# An antibody Fv against a ParE-like toxin domain

The target was a type II toxin-antitoxin ParE-like toxin domain-containing protein from Bacillales. Its site posed a mixed chemical problem: aromatic and aliphatic side chains lay among lysines, arginines and glutamates, so a binder had to cover nonpolar surface while accommodating nearby charges.

Target sequence: MLRVDYLPPAEKYFKKLKDKQLKKKYFEAIREICSDPTVGDAKTGELAGIYSYDIYHQKTNYELAYRLTENDEGEIVVVMMAGTRENFYKELKRYMK

Starting Fv: VH: EVQLVQSGAEVKKPGASVKVSCKASGYSLSSDFIYWVRQAPGQGLEWIGEILFLLETSNFNEKFKSRATLTVDTSTSTAYLELSSLRSEDTAVYYCARHSRDAYWGQGTLVTVSS VL: DIQMTQSPSSLSASVGDRVTITCKASQNIGNYLAWFQQKPGKAPKGLIYSASSLYSGVPSRFSGSGSGTDFTLTISSLQPEDFATYYCQQRGHKRYTFGQGTKVEIK

All structures and outcomes were computed, and none was measured in a laboratory. Binder residues are marked VH or VL and numbered sequentially along each chain, not by an antibody scheme; unmarked residues belong to the target. Each round was built on the running best and compared with it.

## The helical face around F27 and R31

In round 1, VH F33Y with VL H93Q was predicted to impair binding severely. VH F33 had packed against F27, I30 and R31, whereas VL H93 only grazed R31. The variant could not be placed reliably on the target. An added hydroxyl may have been hard to bury there, although the changes were not tested separately.

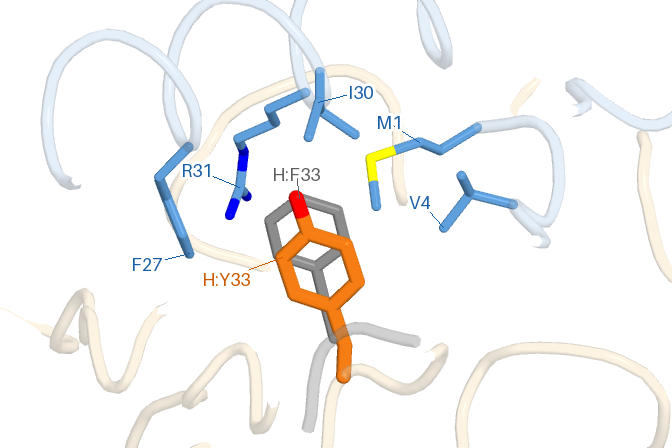
VH F33Y near F27, I30 and R31, with the old side chain gray, the new one orange and target residues blue. Here and below, any dashes link polar atoms that lie close in one sampled model; some don't hold up in repeat predictions, and the text doesn't count them.

Round 2 combined VH L54H and VL Y96R, which were predicted to be strongly deleterious. VH L54 had lain against Y6, E11, F14 and K15, and VL Y96 against R31. No dependable complex emerged. Plausibly, histidine was too polar for the aromatic patch, or the new arginine repelled R31.

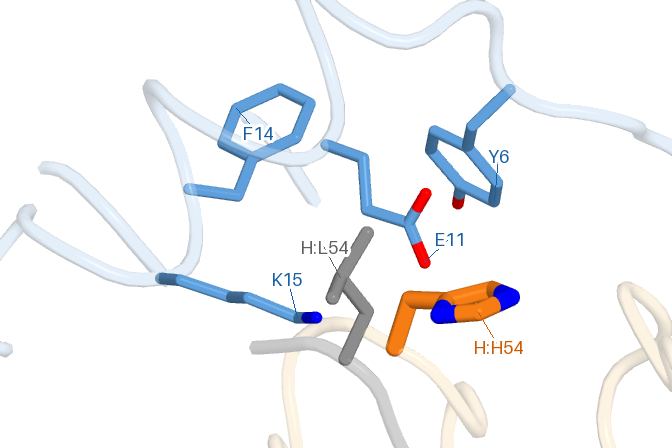
VH L54H with Y6, E11, F14 and K15.

VH N59Y and VL Y96Q, in round 3, were predicted to be harmful. The original residues had rested on F27 and R31, respectively. With the binding mode now uncertain, crowding near F27 and loss of the ring beside R31 were both possible causes.

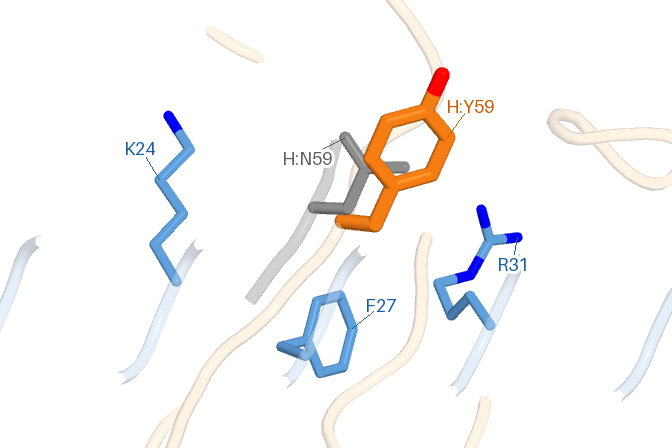
VH N59Y with K24, F27 and R31.

For round 4, VH F33L plus VL S56R, the prediction was a large impairment. VL S56 had made no stable contact, so suspicion fell on VH position 33, although the variant gave no trustworthy structure. Leucine is nonpolar but lacks the flat ring that had fitted against F27, I30 and R31.

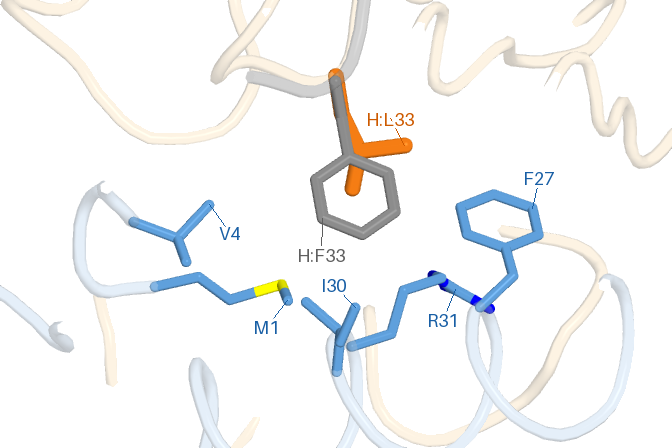
VH F33L with M1, V4, F27, I30 and R31.

## The rim near S35 and the CDR-H2 contacts

Round 5 paired VH H99L with VL Y32L and was predicted to impair binding. VH L99 lost the histidine's contact with M1, and VL L32 only brushed S35, where the tyrosine had packed. The salt bridge from VH R101 to E73 also disappeared, while VH D102 approached that like-charged glutamate. These shifts may have added up to a looser rim.

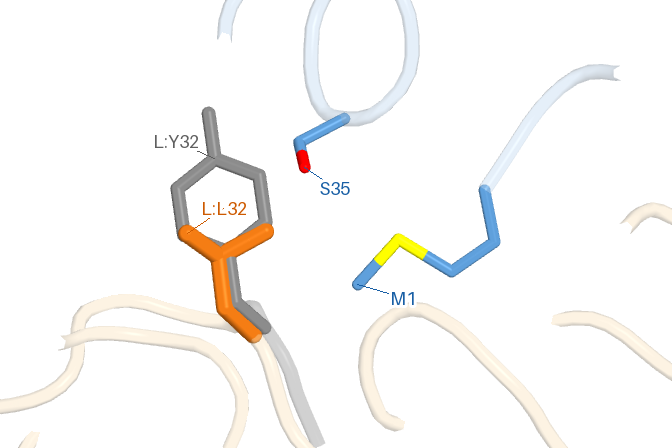
VL Y32L near M1 and S35, with the old binder laid onto the new pose.

VH L52R and VH L55G were predicted to be very harmful in round 6. VH L52 had contacted F27, and VH L55 had nestled among F14, K23, Y26 and F27. No reliable pose remained. Glycine presumably left that hollow empty, while arginine brought charge to a nonpolar contact. The starting design was still the running best.

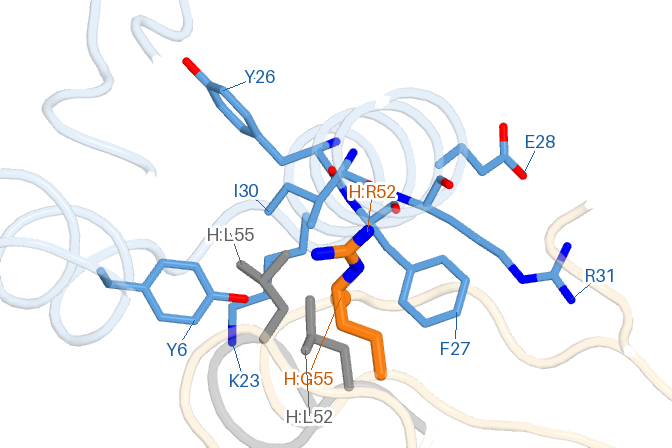
VH L55G and VH L52R near K23, Y26, F27 and I30, with the variant laid onto the earlier design's pose.

In round 7, VH L54I with VL R91N was predicted to improve binding greatly. VH I54 kept Y6, E11 and F14 but left K15, and VH L52 gained packing on I30. VL N91 skimmed M1, as the arginine had, and also S35. The VH R101 salt bridge to E73 was lost, so it appeared dispensable. Isoleucine may have seated CDR-H2 better, or removing a positive charge may have suited this basic surface. Both changes were carried forward.

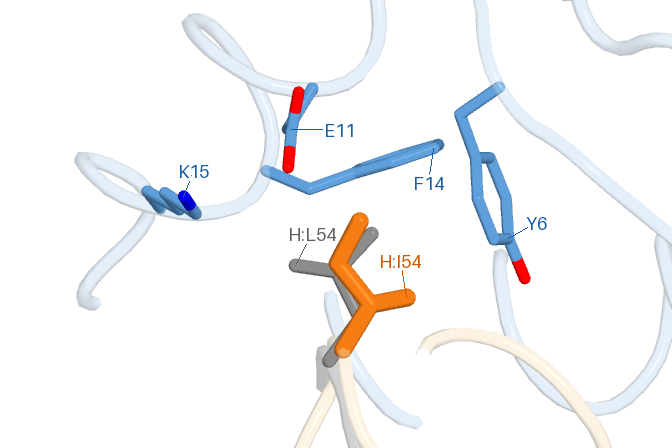
VH L54I with Y6, E11, F14 and K15.

Round 8 introduced VH E50Q and VL G92Y, a pair predicted to be highly deleterious. VH E50 had packed near F27 and formed a salt bridge with R31, while VL G92 lay just within reach of S35. The complex could no longer be modelled with confidence. Neutralizing the partner of R31 was a likely cost, but a tyrosine in place of glycine could also have distorted CDR-L3.

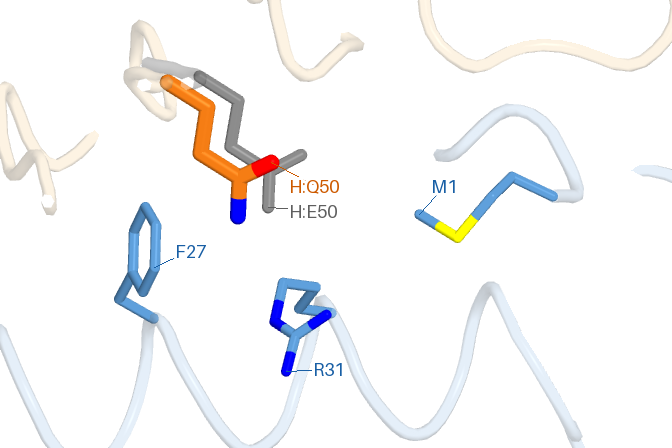
VH E50Q with M1, F27 and R31.

VH I54S with VH R98D, in round 9, was predicted to be harmful. VH S54 hydrogen-bonded to Y6 and still packed on it, but abandoned E11 and F14. VH D98 made no lasting contact, whereas the arginine had lain against the like-charged R3. The new hydrogen bond and relief of repulsion apparently did not repay the lost packing.

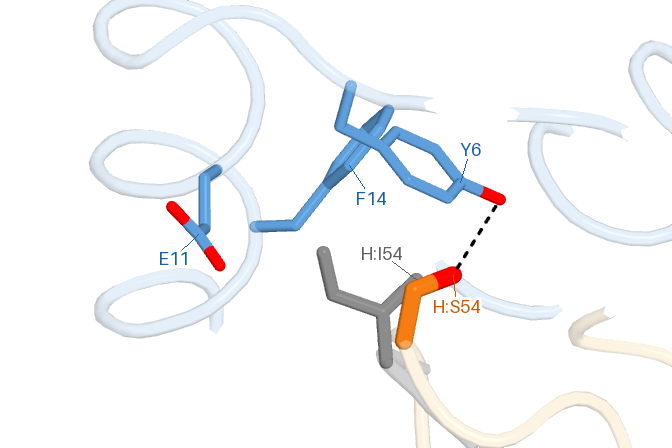
VH I54S with Y6, E11 and F14.

## The target's N-terminal segment

Round 10 brought together VH S28N, VH S100A and VH R101N, which were predicted to be beneficial. VH position 28 stayed clear of the target, and VH A100 packed on R3 as serine had. VH R101 had only skirted E73, G74 and E75, whereas VH N101 settled against L2. VL Y32 also gained a hydrogen bond to D36. A shorter, neutral residue may have fitted better near R3, though no change was isolated. All three entered the running best.

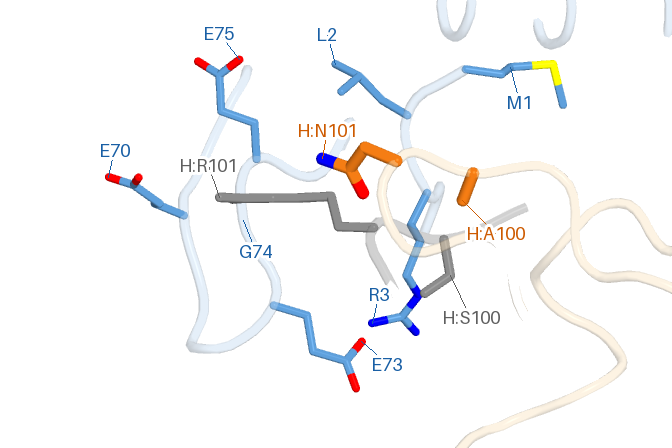
VH R101N and VH S100A with M1, L2, R3, E73, G74 and E75.

In round 11, VH D32N and VH H99L were predicted to be helpful. VH N32 gave up the aspartate's packing and salt bridge with R3, but kept the hydrogen bond to the V4 backbone and added packing on V4. VH D102 took over both interactions with R3, and VH N101 gained a hydrogen bond to its backbone. VH L99 again lost M1, and the bond from VL Y32 to D36 vanished. The gain may have come from this reorganization around R3. Both changes were kept, although VH H99L had been part of an unfavorable pair in round 5.

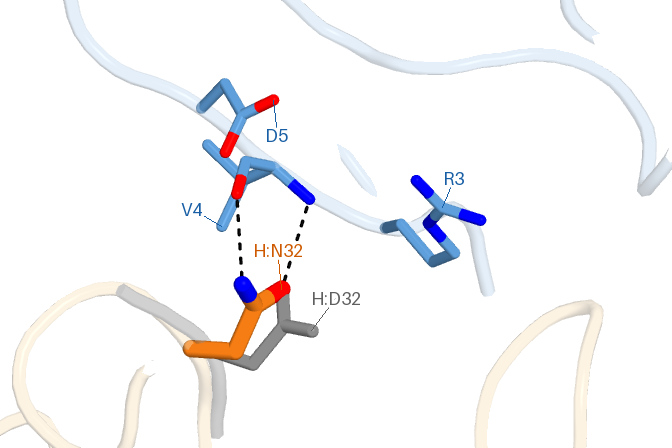
VH D32N with R3, V4 and D5.

VH N32Q plus VL N91T was predicted to be neutral in round 12. The longer glutamine preserved the hydrogen bond to the V4 backbone but lost the packing. VL T91 replaced glancing contacts with M1 and S35 by a hydrogen bond from its backbone to S35. These small differences may have cancelled, and neither change was retained.

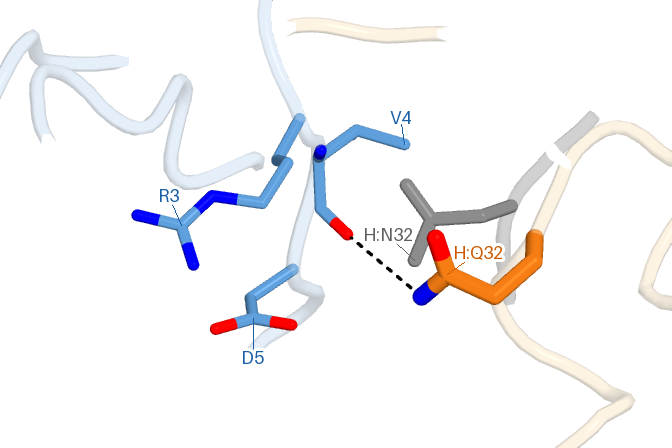
VH N32Q with R3, V4 and D5.

## The F14 hollow and the surrounding loops

Round 13, VH L55R with VH A100V, was predicted to impair binding sharply. The leucine had filled the hollow between F14, K23, Y26 and F27, and the alanine had contacted R3. No credible pose was found. Arginine would have put charge among aromatic rings and next to K23, although valine might also have crowded R3.

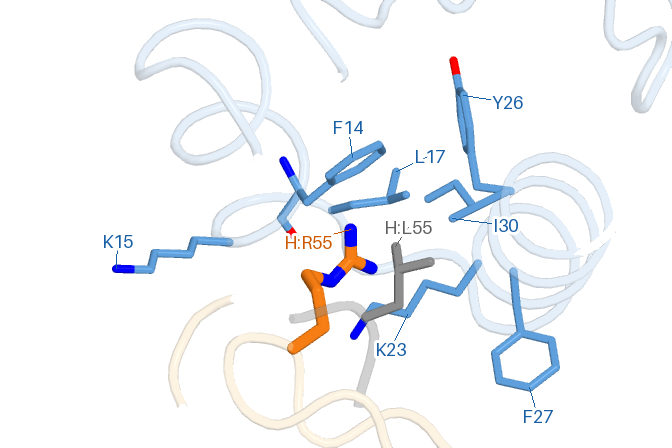
VH L55R near F14, K23, Y26 and F27, with the variant laid onto the earlier design's pose.

The changes of round 14, VH S31T and VH L99F, were predicted to be harmless but no help. VH T31 reproduced the serine's packing and backbone hydrogen bond with Y6, and VH F99 just reached M1. VH R98 gained a salt bridge to E73 as VH D102 lost its packing and salt bridge with R3, perhaps an even trade. The running best was unchanged.

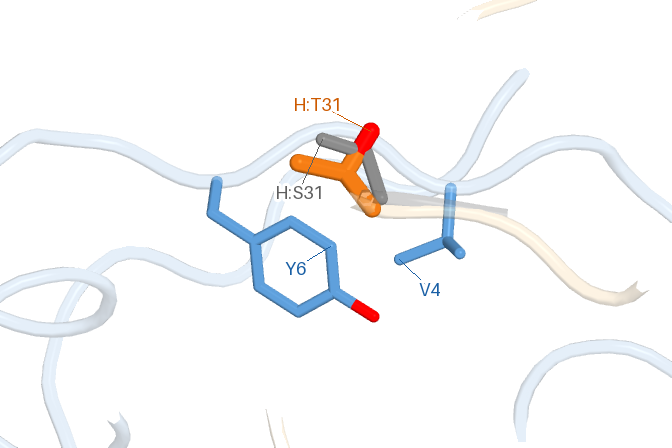
VH S31T with V4 and Y6.

In round 15, VH L29I and VL Y32L were predicted to improve binding. Neither residue at VH position 29 contacted the target steadily. VL L32 still packed on S35, but lost the tyrosine's hydrogen bond to that residue's backbone and its contact with D36. VH N32 also stopped packing on V4. The contacts did not explain the gain, and the contrast with round 5 suggested that context mattered. Both changes were carried forward.

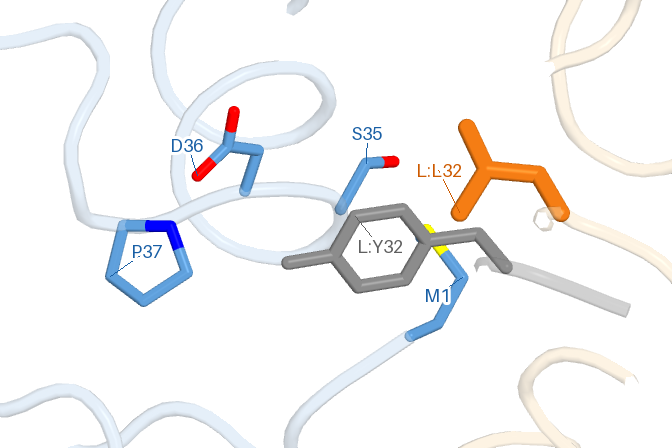
VL Y32L with M1, S35, D36 and P37.

A strongly deleterious effect was predicted for VH I54V with VH L55S in round 16. VH V54 retained Y6, E11 and F14, but VH S55 exchanged all the leucine's packing for a hydrogen bond from its backbone to K23. VH S31 lost its hydrogen bond to Y6, and new contacts from VH E50 and VL H93 to R31 did not compensate. The emptied hollow was the likeliest cause, consistent with round 6.

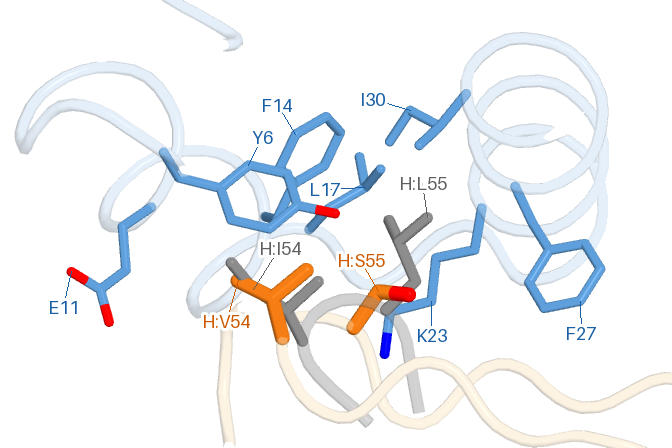
VH L55S and VH I54V with Y6, E11, F14, K23 and F27.

Round 17 combined VH N32V, VH T57L and VL Y96E and was predicted to be very harmful. VH V32 lost the hydrogen bond to the V4 backbone. VH L57 extended from F27 to K23 and K24, while VH L55 lost K23. VL E96 formed a salt bridge with R31 in place of the tyrosine's packing and hydrogen bond. Charge pairing may have been a poor substitute for the ring, but any of the three could have contributed.

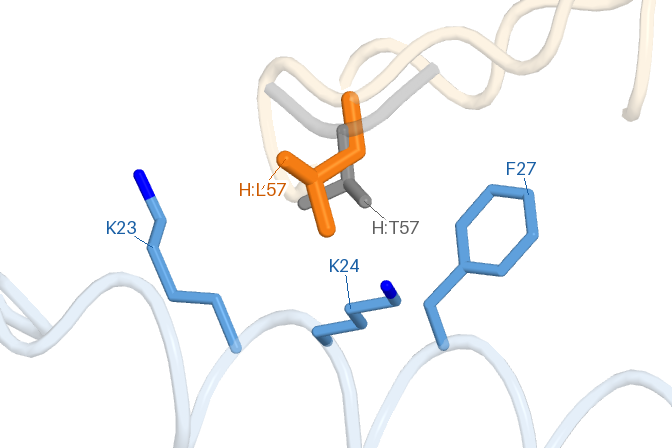
VH T57L with K23, K24 and F27.

VH T57F and VH N101L, in round 18, were predicted to be deleterious. VH F57 reached beyond F27 to K20, K23 and K24, but VH E56 lost its salt bridge to K23, and the packing of VH L55 on K23 gave way to a backbone hydrogen bond. VH L101 kept M1 and L2 and added G74, yet could not make the asparagine's hydrogen bonds to the R3 and E75 backbones. VH D102 also lost packing on R3. Added bulk seemed to have cost more specific interactions.

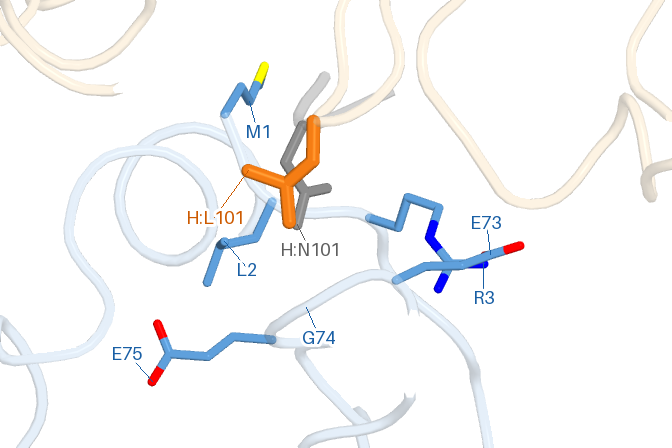
VH N101L with M1, L2, R3, E73, G74 and E75.

## The interface as a whole

The best design came from round 15. It carried VH S28N, L29I, D32N, L54I, H99L, S100A and R101N, together with VL Y32L and R91N. Its interface was modelled with confidence, and it was predicted to bind far better than the starting Fv.

Final Fv: VH: EVQLVQSGAEVKKPGASVKVSCKASGYNISSNFIYWVRQAPGQGLEWIGEILFILETSNFNEKFKSRATLTVDTSTSTAYLELSSLRSEDTAVYYCARLANDAYWGQGTLVTVSS VL: DIQMTQSPSSLSASVGDRVTITCKASQNIGNLLAWFQQKPGKAPKGLIYSASSLYSGVPSRFSGSGSGTDFTLTISSLQPEDFATYYCQQNGHKRYTFGQGTKVEIK

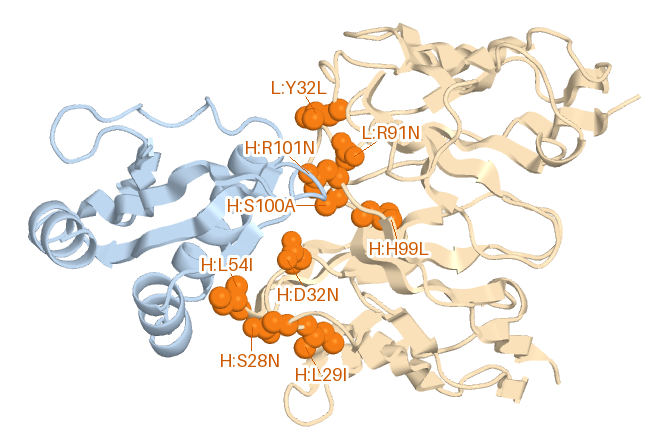
The final complex, with the target pale blue, the binder pale orange and side chains that differ from the start as orange spheres.

Because changes were always made in combination, the preferences of single positions remained inferences. The predictions favored a nonpolar core, with phenylalanine at VH 33 and leucine at VH 52 against F27, isoleucine at VH 54 against Y6 and F14, and leucine at VH 55 in the hollow. R31 was best served by an acid at VH 50 and a tyrosine at VL 96. Along the target's N-terminal segment, the predictions favored amides at VH 32 and VH 101 that could hydrogen-bond to the backbone, with VH D102 pairing with R3.

They disfavored small, polar or charged replacements for the CDR-H2 leucines and isoleucine, bulky residues at VH 57, and loss of the rings at VH 33 and VL 96. VH 31, VH 99 and VL 91 appeared more tolerant. An added hydrogen bond or salt bridge was generally not predicted to repay lost packing at the core.